# Tuning a minibinder against TsaE

Our target is the tRNA threonylcarbamoyladenosine biosynthesis protein TsaE, from Bacteroidota.

Target sequence: MKHQWLAEKVDDLDAIAATIVQSFPSLRLFTLEGDLGSGKTSLVKAMGKVLGVDEIISSPSFAILQEYGDPVRIYHFDLYRLERSEELLEIGFEDYLYSPCYVFIEWPSIAEKWLKEHPLGKIDIEIMENNDRLVNLVI

Starting binder: DIDIRSPGTLLFRDARGRRRFRAVRFRLRRPRDSDEVVVELRAGRETATLRRPLSEVESLSADGAHRWAERLVQEYLEERARRQ

In silico complex, binder last:
Amino acid sequence: MKHQWLAEKVDDLDAIAATIVQSFPSLRLFTLEGDLGSGKTSLVKAMGKVLGVDEIISSPSFAILQEYGDPVRIYHFDLYRLERSEELLEIGFEDYLYSPCYVFIEWPSIAEKWLKEHPLGKIDIEIMENNDRLVNLVI
Amino acid sequence: DIDIRSPGTLLFRDARGRRRFRAVRFRLRRPRDSDEVVVELRAGRETATLRRPLSEVESLSADGAHRWAERLVQEYLEERARRQ
Repeated sequence: MKHQWLAEKVDDLDAIAATIVQSFPSLRLFTLEGDLGSGKTSLVKAMGKVLGVDEIISSPSFAILQEYGDPVRIYHFDLYRLERSEELLEIGFEDYLYSPCYVFIEWPSIAEKWLKEHPLGKIDIEIMENNDRLVNLVI
Repeated sequence: DIDIRSPGTLLFRDARGRRRFRAVRFRLRRPRDSDEVVVELRAGRETATLRRPLSEVESLSADGAHRWAERLVQEYLEERARRQ
């Protein structure tokens, strides 16, 4: 099932985030794809606001995992720096997939075999020629 | 003023060059009227306080300051590993 939304400005991501959270209340696990600057982190920020997370959510540099909320509500993974799937075992990655928290995963390919065992929302953000963002969700 | 908190899991290299992952909590802040910033960190029972000139971060965005602090914590963990 594929869903699409158009964002003409950053504030539009707030409405899109609310729609995703409200329309798919059982969906907790999301992958994020899109070019640099497409709005991936901005969408996570928008979804965090819907979930009551007021912390500054930022793009990780050396962090493999960032946690948000007290108690934790969001796990944000960036797997770019991982080199081997065994490293996912070292960080206990699979346990997070069974968590009741929202889990957002950037650069998900190294984790693909774990992810296909779970309900997954695949988010892709395209930059349009007029600089709008097309947010795609595939369930 | 600067006040950024980040619990997470960081990648670093130990003394033998092996890739390691450490759960940390850190806070980047500027003490009132100081020309320095402070990164306070906790990793398990270990704590540390790292001080740097304000000039290294004052022109950075919030995202930039956060990544700068992550790098500083990662470098600390690597230096720590070399002493063990």

Every structure here is computed, and every verdict on binding comes from a prediction rather than a measurement.

## 1. Position 63

We begin with serine in place of Asp63, a residue on the binder's first helix that rests against the target's Ser58. Predicted binding is essentially unchanged. The serine only grazes Ser58, so that contact seems to matter little. We keep the starting binder as the parent sequence.

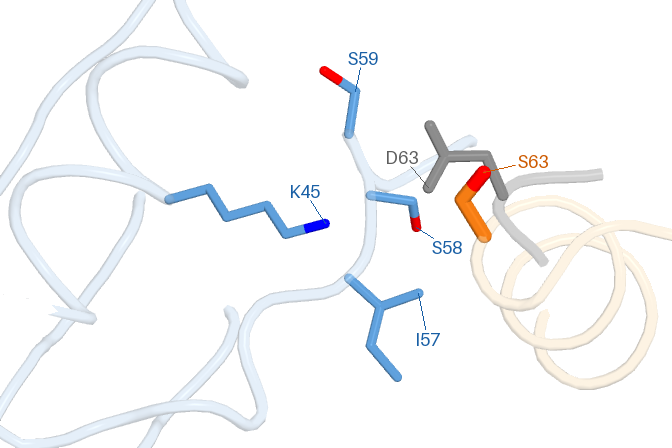
Serine for Asp63 near the target's Lys45 and Ser58, with the old side chain gray, the new one orange and target residues blue. Here and below, any dashes link polar atoms that lie close in one sampled model; a bond that most other predictions lack is treated as absent in the text.

## 2. Positions 71 and 74

Further along that helix, we put tyrosine in place of Arg71 and arginine in place of Gln74. Both original residues lean on the target's Phe62. This mutant comes out ahead in the prediction and becomes the parent sequence. Both newcomers still touch Phe62, so the contacts alone don't explain the gain, and we can't credit either mutation separately.

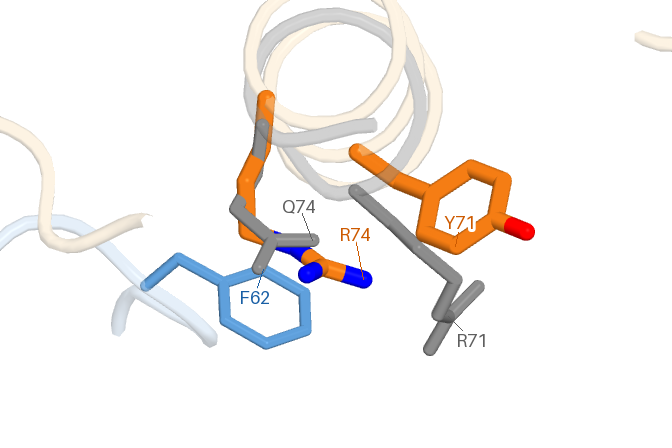
Tyrosine for Arg71 and arginine for Gln74, beside the target's Phe62.

## 3. Position 62

Now take proline in place of the binder's Ala62, a helix residue that just brushes the target's Ile56. The prediction stays level. Proline makes the same faint contact, and the parent sequence stands.

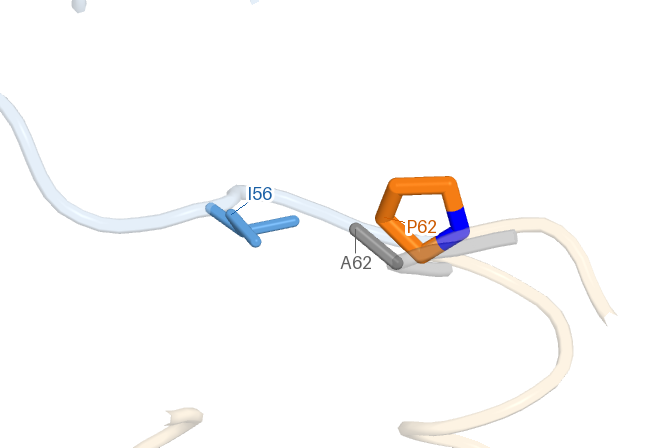
Proline for Ala62, next to the target's Ile56.

## 4. Positions 21, 71 and 74

Here we have leucine in place of Phe21, phenylalanine in place of Tyr71 and lysine in place of Arg74. Phe21, on the binder's second strand, lies against the target's Ile64, Leu82, Glu87, Glu90 and Ile91; the other two touch its Phe62.

The combination is predicted to diminish binding, so we drop it. Both helix positions still reach Phe62, but Leu21 loses Glu90. Perhaps leucine fills this site less well than a ring, though three things have changed at once.

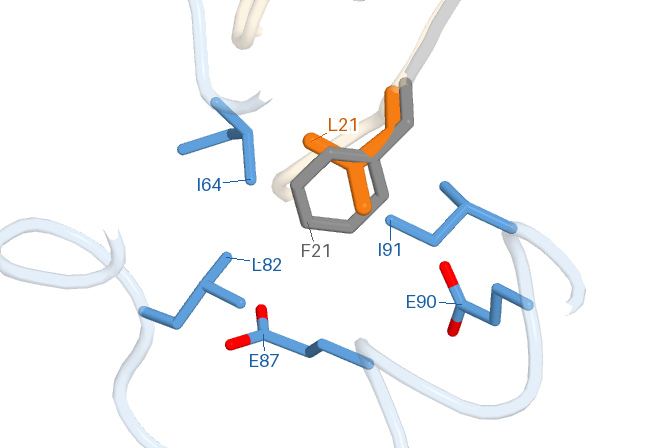
Leucine for Phe21, among the target's Ile64, Leu82, Glu87, Glu90 and Ile91.

## 5. Positions 11, 19 and 74

This mutant carries lysine in place of Leu11, glutamate in place of Arg19 and leucine in place of Arg74. Leu11, on the first strand, shares a backbone hydrogen bond with the target's Phe62 and touches its Ile64 and Arg81. Arg19, on the second, forms salt bridges to the target's Glu83 and Glu87 and a hydrogen bond to the Arg81 backbone. Arg74 rests on Phe62.

It comes out far behind in the prediction, with no reliable placement on the target. Repulsion is a plausible reason: Glu19 would face two glutamates, and Lys11 an arginine.

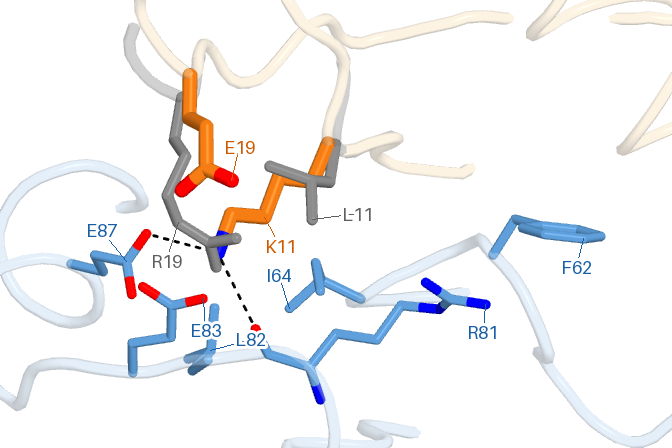
Lysine for Leu11 and glutamate for Arg19, near the target's Ile64, Arg81, Glu83 and Glu87.

## 6. Positions 19 and 74

Back on the parent sequence, we try tyrosine in place of Arg19 and leucine in place of Arg74, which touch the target's glutamate pair and Phe62 respectively. Together they are predicted to diminish binding sharply, and the way the proteins fit together is again uncertain. Tyrosine cannot form salt bridges, which may be the trouble, but this mutant doesn't separate the two mutations.

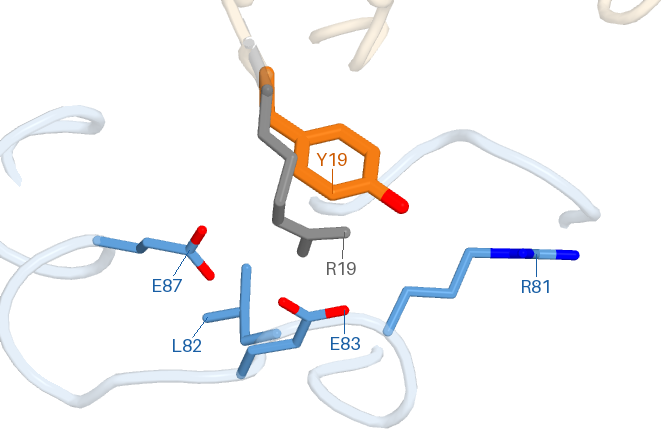
Tyrosine for Arg19, laid onto the parent's pose beside the target's Arg81, Glu83 and Glu87.

## 7. Positions 9 and 11

On the first strand, consider leucine in place of Thr9 and tyrosine in place of Leu11. Thr9 pairs backbone to backbone with the target's Ile64 and Leu65, while Leu11 pairs with Phe62 and touches Ile64 and Arg81. The prediction puts this mutant well behind, without a trustworthy bound structure. The bulkier side chains might disturb the strand pairing.

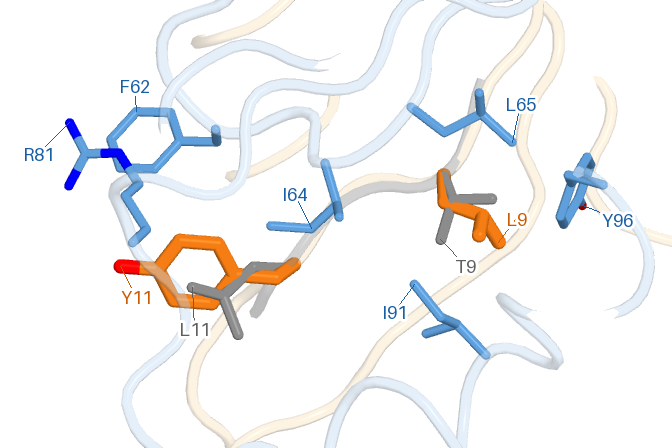
Leucine for Thr9 and tyrosine for Leu11, near the target's Phe62, Ile64, Leu65 and Arg81.

## 8. Positions 10 and 21

Next come lysine in place of Leu10, which touches the target's Ala63, and leucine in place of Phe21, which covers the patch around its Ile64 and Ile91. Predicted binding falls steeply, and no convincing complex emerges. Putting a charge into one nonpolar contact while shrinking another may be too much.

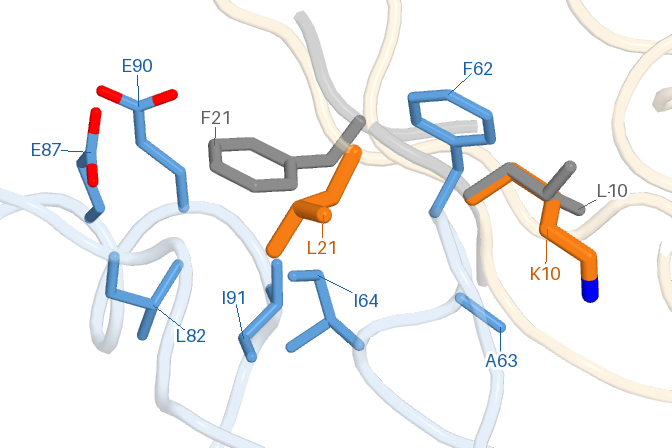
Lysine for Leu10 and leucine for Phe21, laid onto the parent's pose near the target's Ala63, Ile64 and Ile91.

## 9. Position 9

What about leucine in place of Thr9 on its own? Recall that the threonine's backbone bonds to the target's Ile64 and Leu65. The mutant comes out behind in the prediction. Yet those bonds survive, leucine adds contact with Leu65 and Ile91, and the binder's Ser6 gains a hydrogen bond to the target's Gln66. The contacts don't account for the loss, although threonine's liking for strands might.

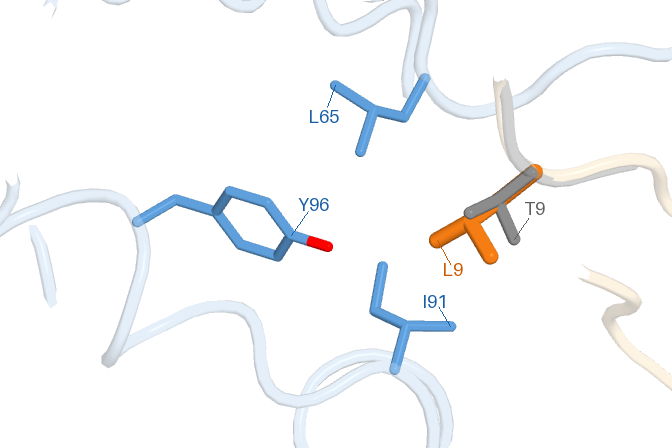
Leucine for Thr9, with the target's Leu65, Ile91 and Tyr96.

## 10. Position 19

We also test tyrosine in place of Arg19 alone, at the position that bridges the target's Glu83 and Glu87. It is predicted to diminish binding greatly, and the binder cannot be placed with confidence. So this mutation is enough for a drop like that of mutant 6, probably because the acidic patch needs a positive partner. Mutant 2 remains our parent sequence.

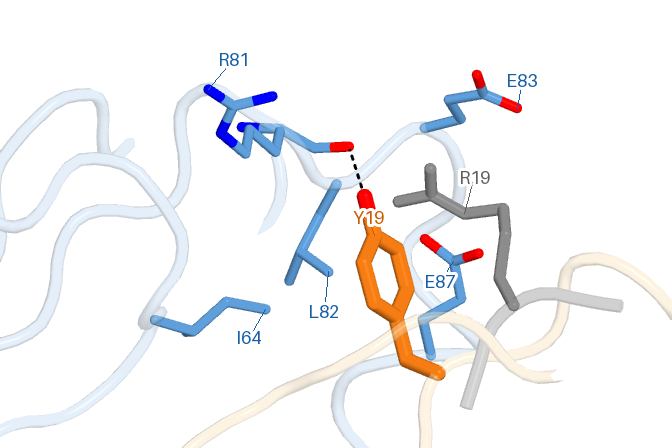
Tyrosine for Arg19, near the target's Arg81, Glu83 and Glu87.

## 11. Position 7

Now we put arginine in place of Pro7, a first-strand residue that touches the target's Glu67 and shares a backbone hydrogen bond with it. This comes out far ahead in the prediction, and we adopt it as the parent sequence.

Arginine keeps that bond and adds a salt bridge to the target's Glu55, hydrogen bonds to the backbone of Glu67 and Gly69, and contact with Tyr68. A long, positive side chain appears to suit this acidic corner, offering bonds that proline cannot.

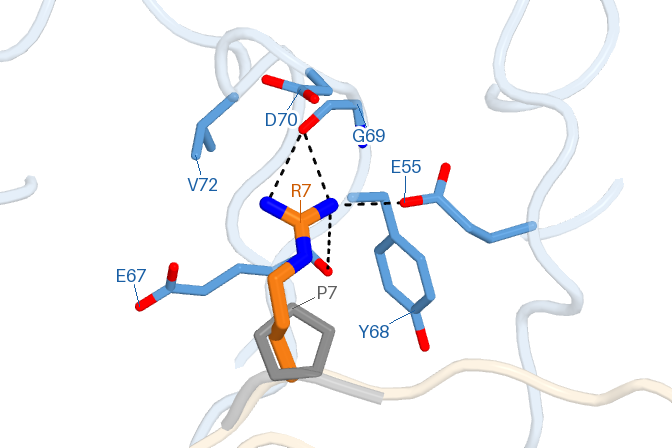
Arginine for Pro7, among the target's Glu55, Glu67, Tyr68 and Gly69.

## 12. Positions 5, 70 and 74

This time lysine goes in place of Arg5, Glu70 and Arg74. Arg5 has no lasting target contact, and Arg74 touches Phe62. Glu70, on the helix, lies along the target's loop from Pro60 to Ala63, hydrogen bonding to the backbone of Ser61, Phe62 and Ala63.

The prediction hardly moves, so the parent sequence stays. Lys70 bonds to the backbone of Ser59 and Pro60 instead, and neither of the other lysines holds a contact. The binder's Ser6 and Arg7 gain bonds to the target's Gln66, while its His66 loses one and Leu11 loses its bond to Phe62. These trades may simply cancel.

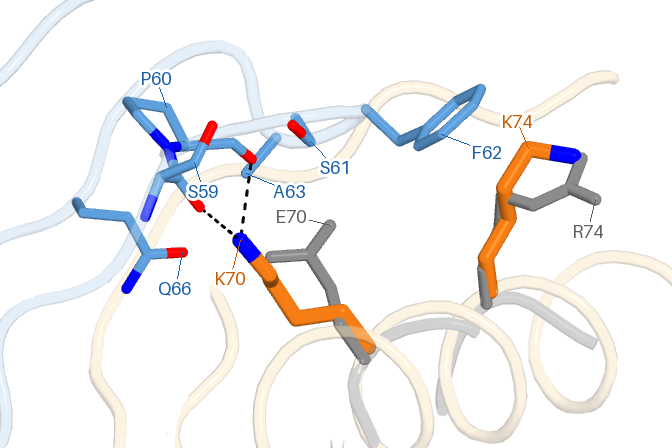
Lysines for Glu70 and Arg74, along the target's loop from Ser59 to Ala63.

## 13. Position 71

Let's try methionine in place of Tyr71, whose ring rests on the target's Phe62. Predicted binding is about the same, and we keep tyrosine. Methionine makes no persistent contact, suggesting that the ring contributes little in this background.

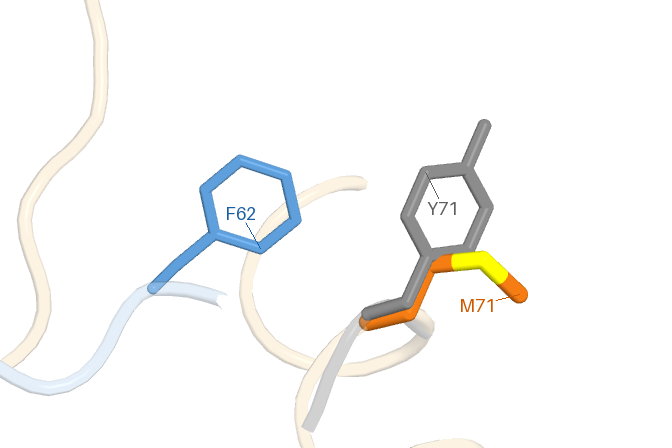
Methionine for Tyr71, beside the target's Phe62.

## 14. Positions 10, 63 and 70

Here we combine tyrosine in place of Leu10, serine in place of Asp63 and methionine in place of Glu70. Leu10 touches the target's Ala63, and Glu70 bonds to its Ser61 to Ala63 backbone. In the current parent, Asp63 touches Ser58 and forms a salt bridge with the target's Lys45.

The trio is predicted to boost binding and becomes the parent sequence. Tyr10 reaches both Phe62 and Ala63, Met70 lies against Pro60, Phe62 and Gln66, and Ser63 hydrogen bonds to Lys45. Elsewhere, the binder's Ser6 bonds to Gln66 and Thr9 touches Leu65, while Leu11 loses its backbone bond. Nonpolar packing around Phe62 may outweigh the lost polar bonds. Serine alone was neutral in mutant 1, but we can't single out a cause here.

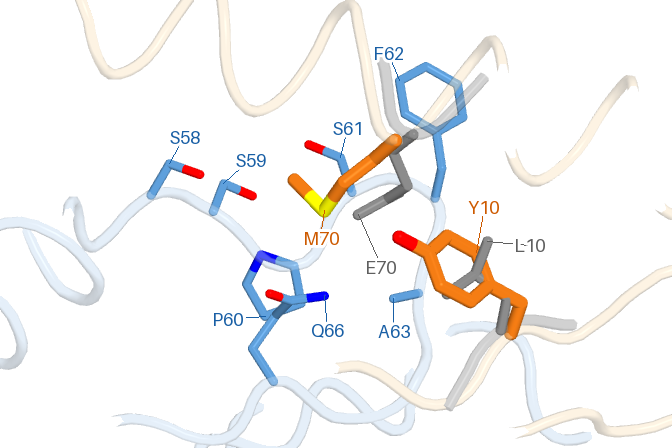
Tyrosine for Leu10 and methionine for Glu70, around the target's Pro60, Phe62, Ala63 and Gln66.

## 15. Position 21

Consider aspartate in place of Phe21, the ring lying among the target's Ile64, Leu82, Glu87, Glu90 and Ile91. The prediction leaves this mutant far behind. Aspartate retains only the Ile91 contact and brings a negative charge close to Glu90. The binder's Thr9 and His66 each lose a contact too, though Arg7 gains one. Lost packing and repulsion probably both contribute.

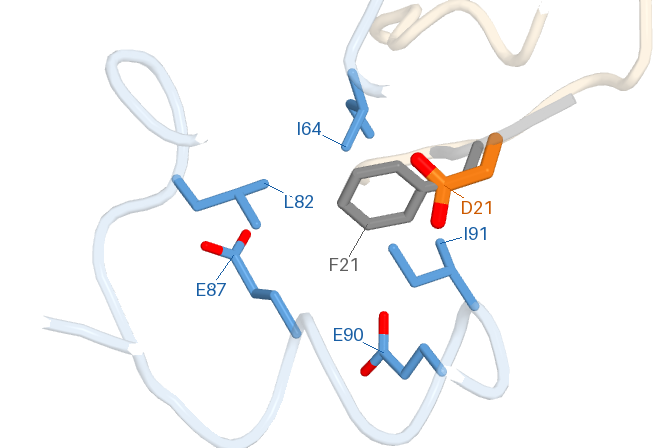
Aspartate for Phe21, among the target's Ile64, Leu82, Glu87, Glu90 and Ile91.

## 16. Positions 7 and 19

Now we take glutamate in place of Arg7 and phenylalanine in place of Arg19. The first arginine bridges to the target's Glu55, the second to its Glu83 and Glu87. A large drop in binding is predicted. Glu7 keeps the backbone bond to Glu67 but sits near that residue's like charge, and Phe19 merely leans on the two glutamates. Losing all those salt bridges is the likely cause.

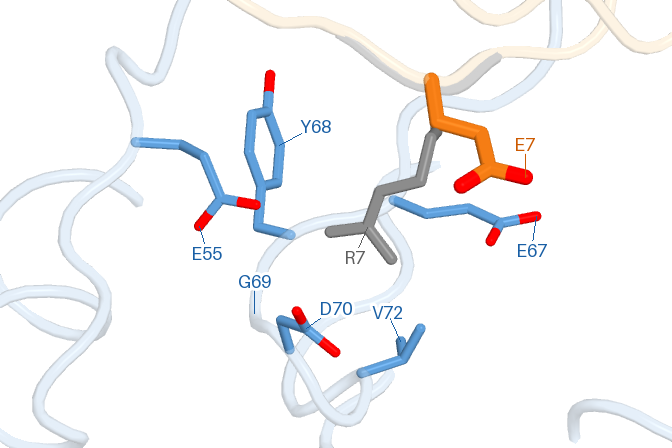
Glutamate for Arg7, near the target's Glu55, Glu67 and Gly69.

## 17. Positions 7, 21 and 74

This mutant has glutamine in place of Arg7, glutamate in place of Phe21 and leucine in place of Arg74. Arg7 engages the target's Glu55, Glu67 and Gly69, Phe21 covers the Ile64 patch, and Arg74 by now only skims Phe62.

It comes out a long way behind in the prediction. Gln7 bonds to Glu67 but loses Glu55 and Gly69, and Glu21 touches only Ile91. Leu74 does settle on Phe62, and the binder's Arg13 gains a salt bridge to the target's Glu83, but these apparently cannot make up the difference.

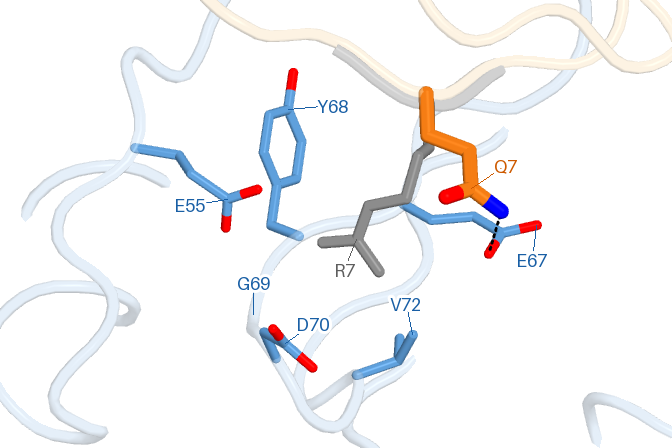
Glutamine for Arg7, near the target's Glu55, Glu67 and Gly69.

## What TsaE wants from a binder

The best design overall is mutant 14, which carries Arg7, Tyr10, Ser63, Met70, Tyr71 and Arg74. It comes out far ahead of the starting binder in the prediction, with a confidently modelled interface.

Final binder: DIDIRSRGTYLFRDARGRRRFRAVRFRLRRPRDSDEVVVELRAGRETATLRRPLSEVESLSASGAHRWAMYLVREYLEERARRQ

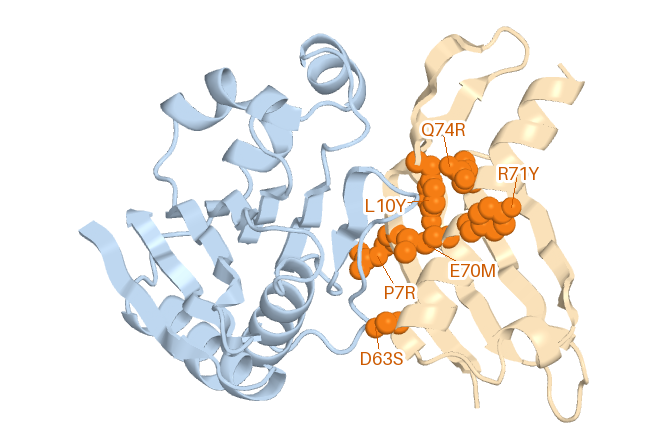
The final complex, with the target pale blue, the binder pale orange and side chains that differ from the start as orange spheres.

The predictions favor a binder strand paired with the target's Ile64, Leu65 and Glu67, supported by three side chains. Arginine at binder position 7 meets the target's Glu55, arginine at 19 meets Glu83 and Glu87, and phenylalanine at 21 covers Ile64, Leu82 and Ile91. Around the target's Phe62, they favor tyrosine at 10 and methionine at 70, though these were tested only together, alongside serine at 63. Binder positions 62, 63 and 71 tolerate the single changes tried.

They disfavor giving up either arginine, or putting acidic residues at 7, 19 or 21, where the target is already negative. Threonine at 9 is preferred to leucine, even though leucine makes more contacts, and Leu11 is best left alone, although it was only ever changed alongside other residues.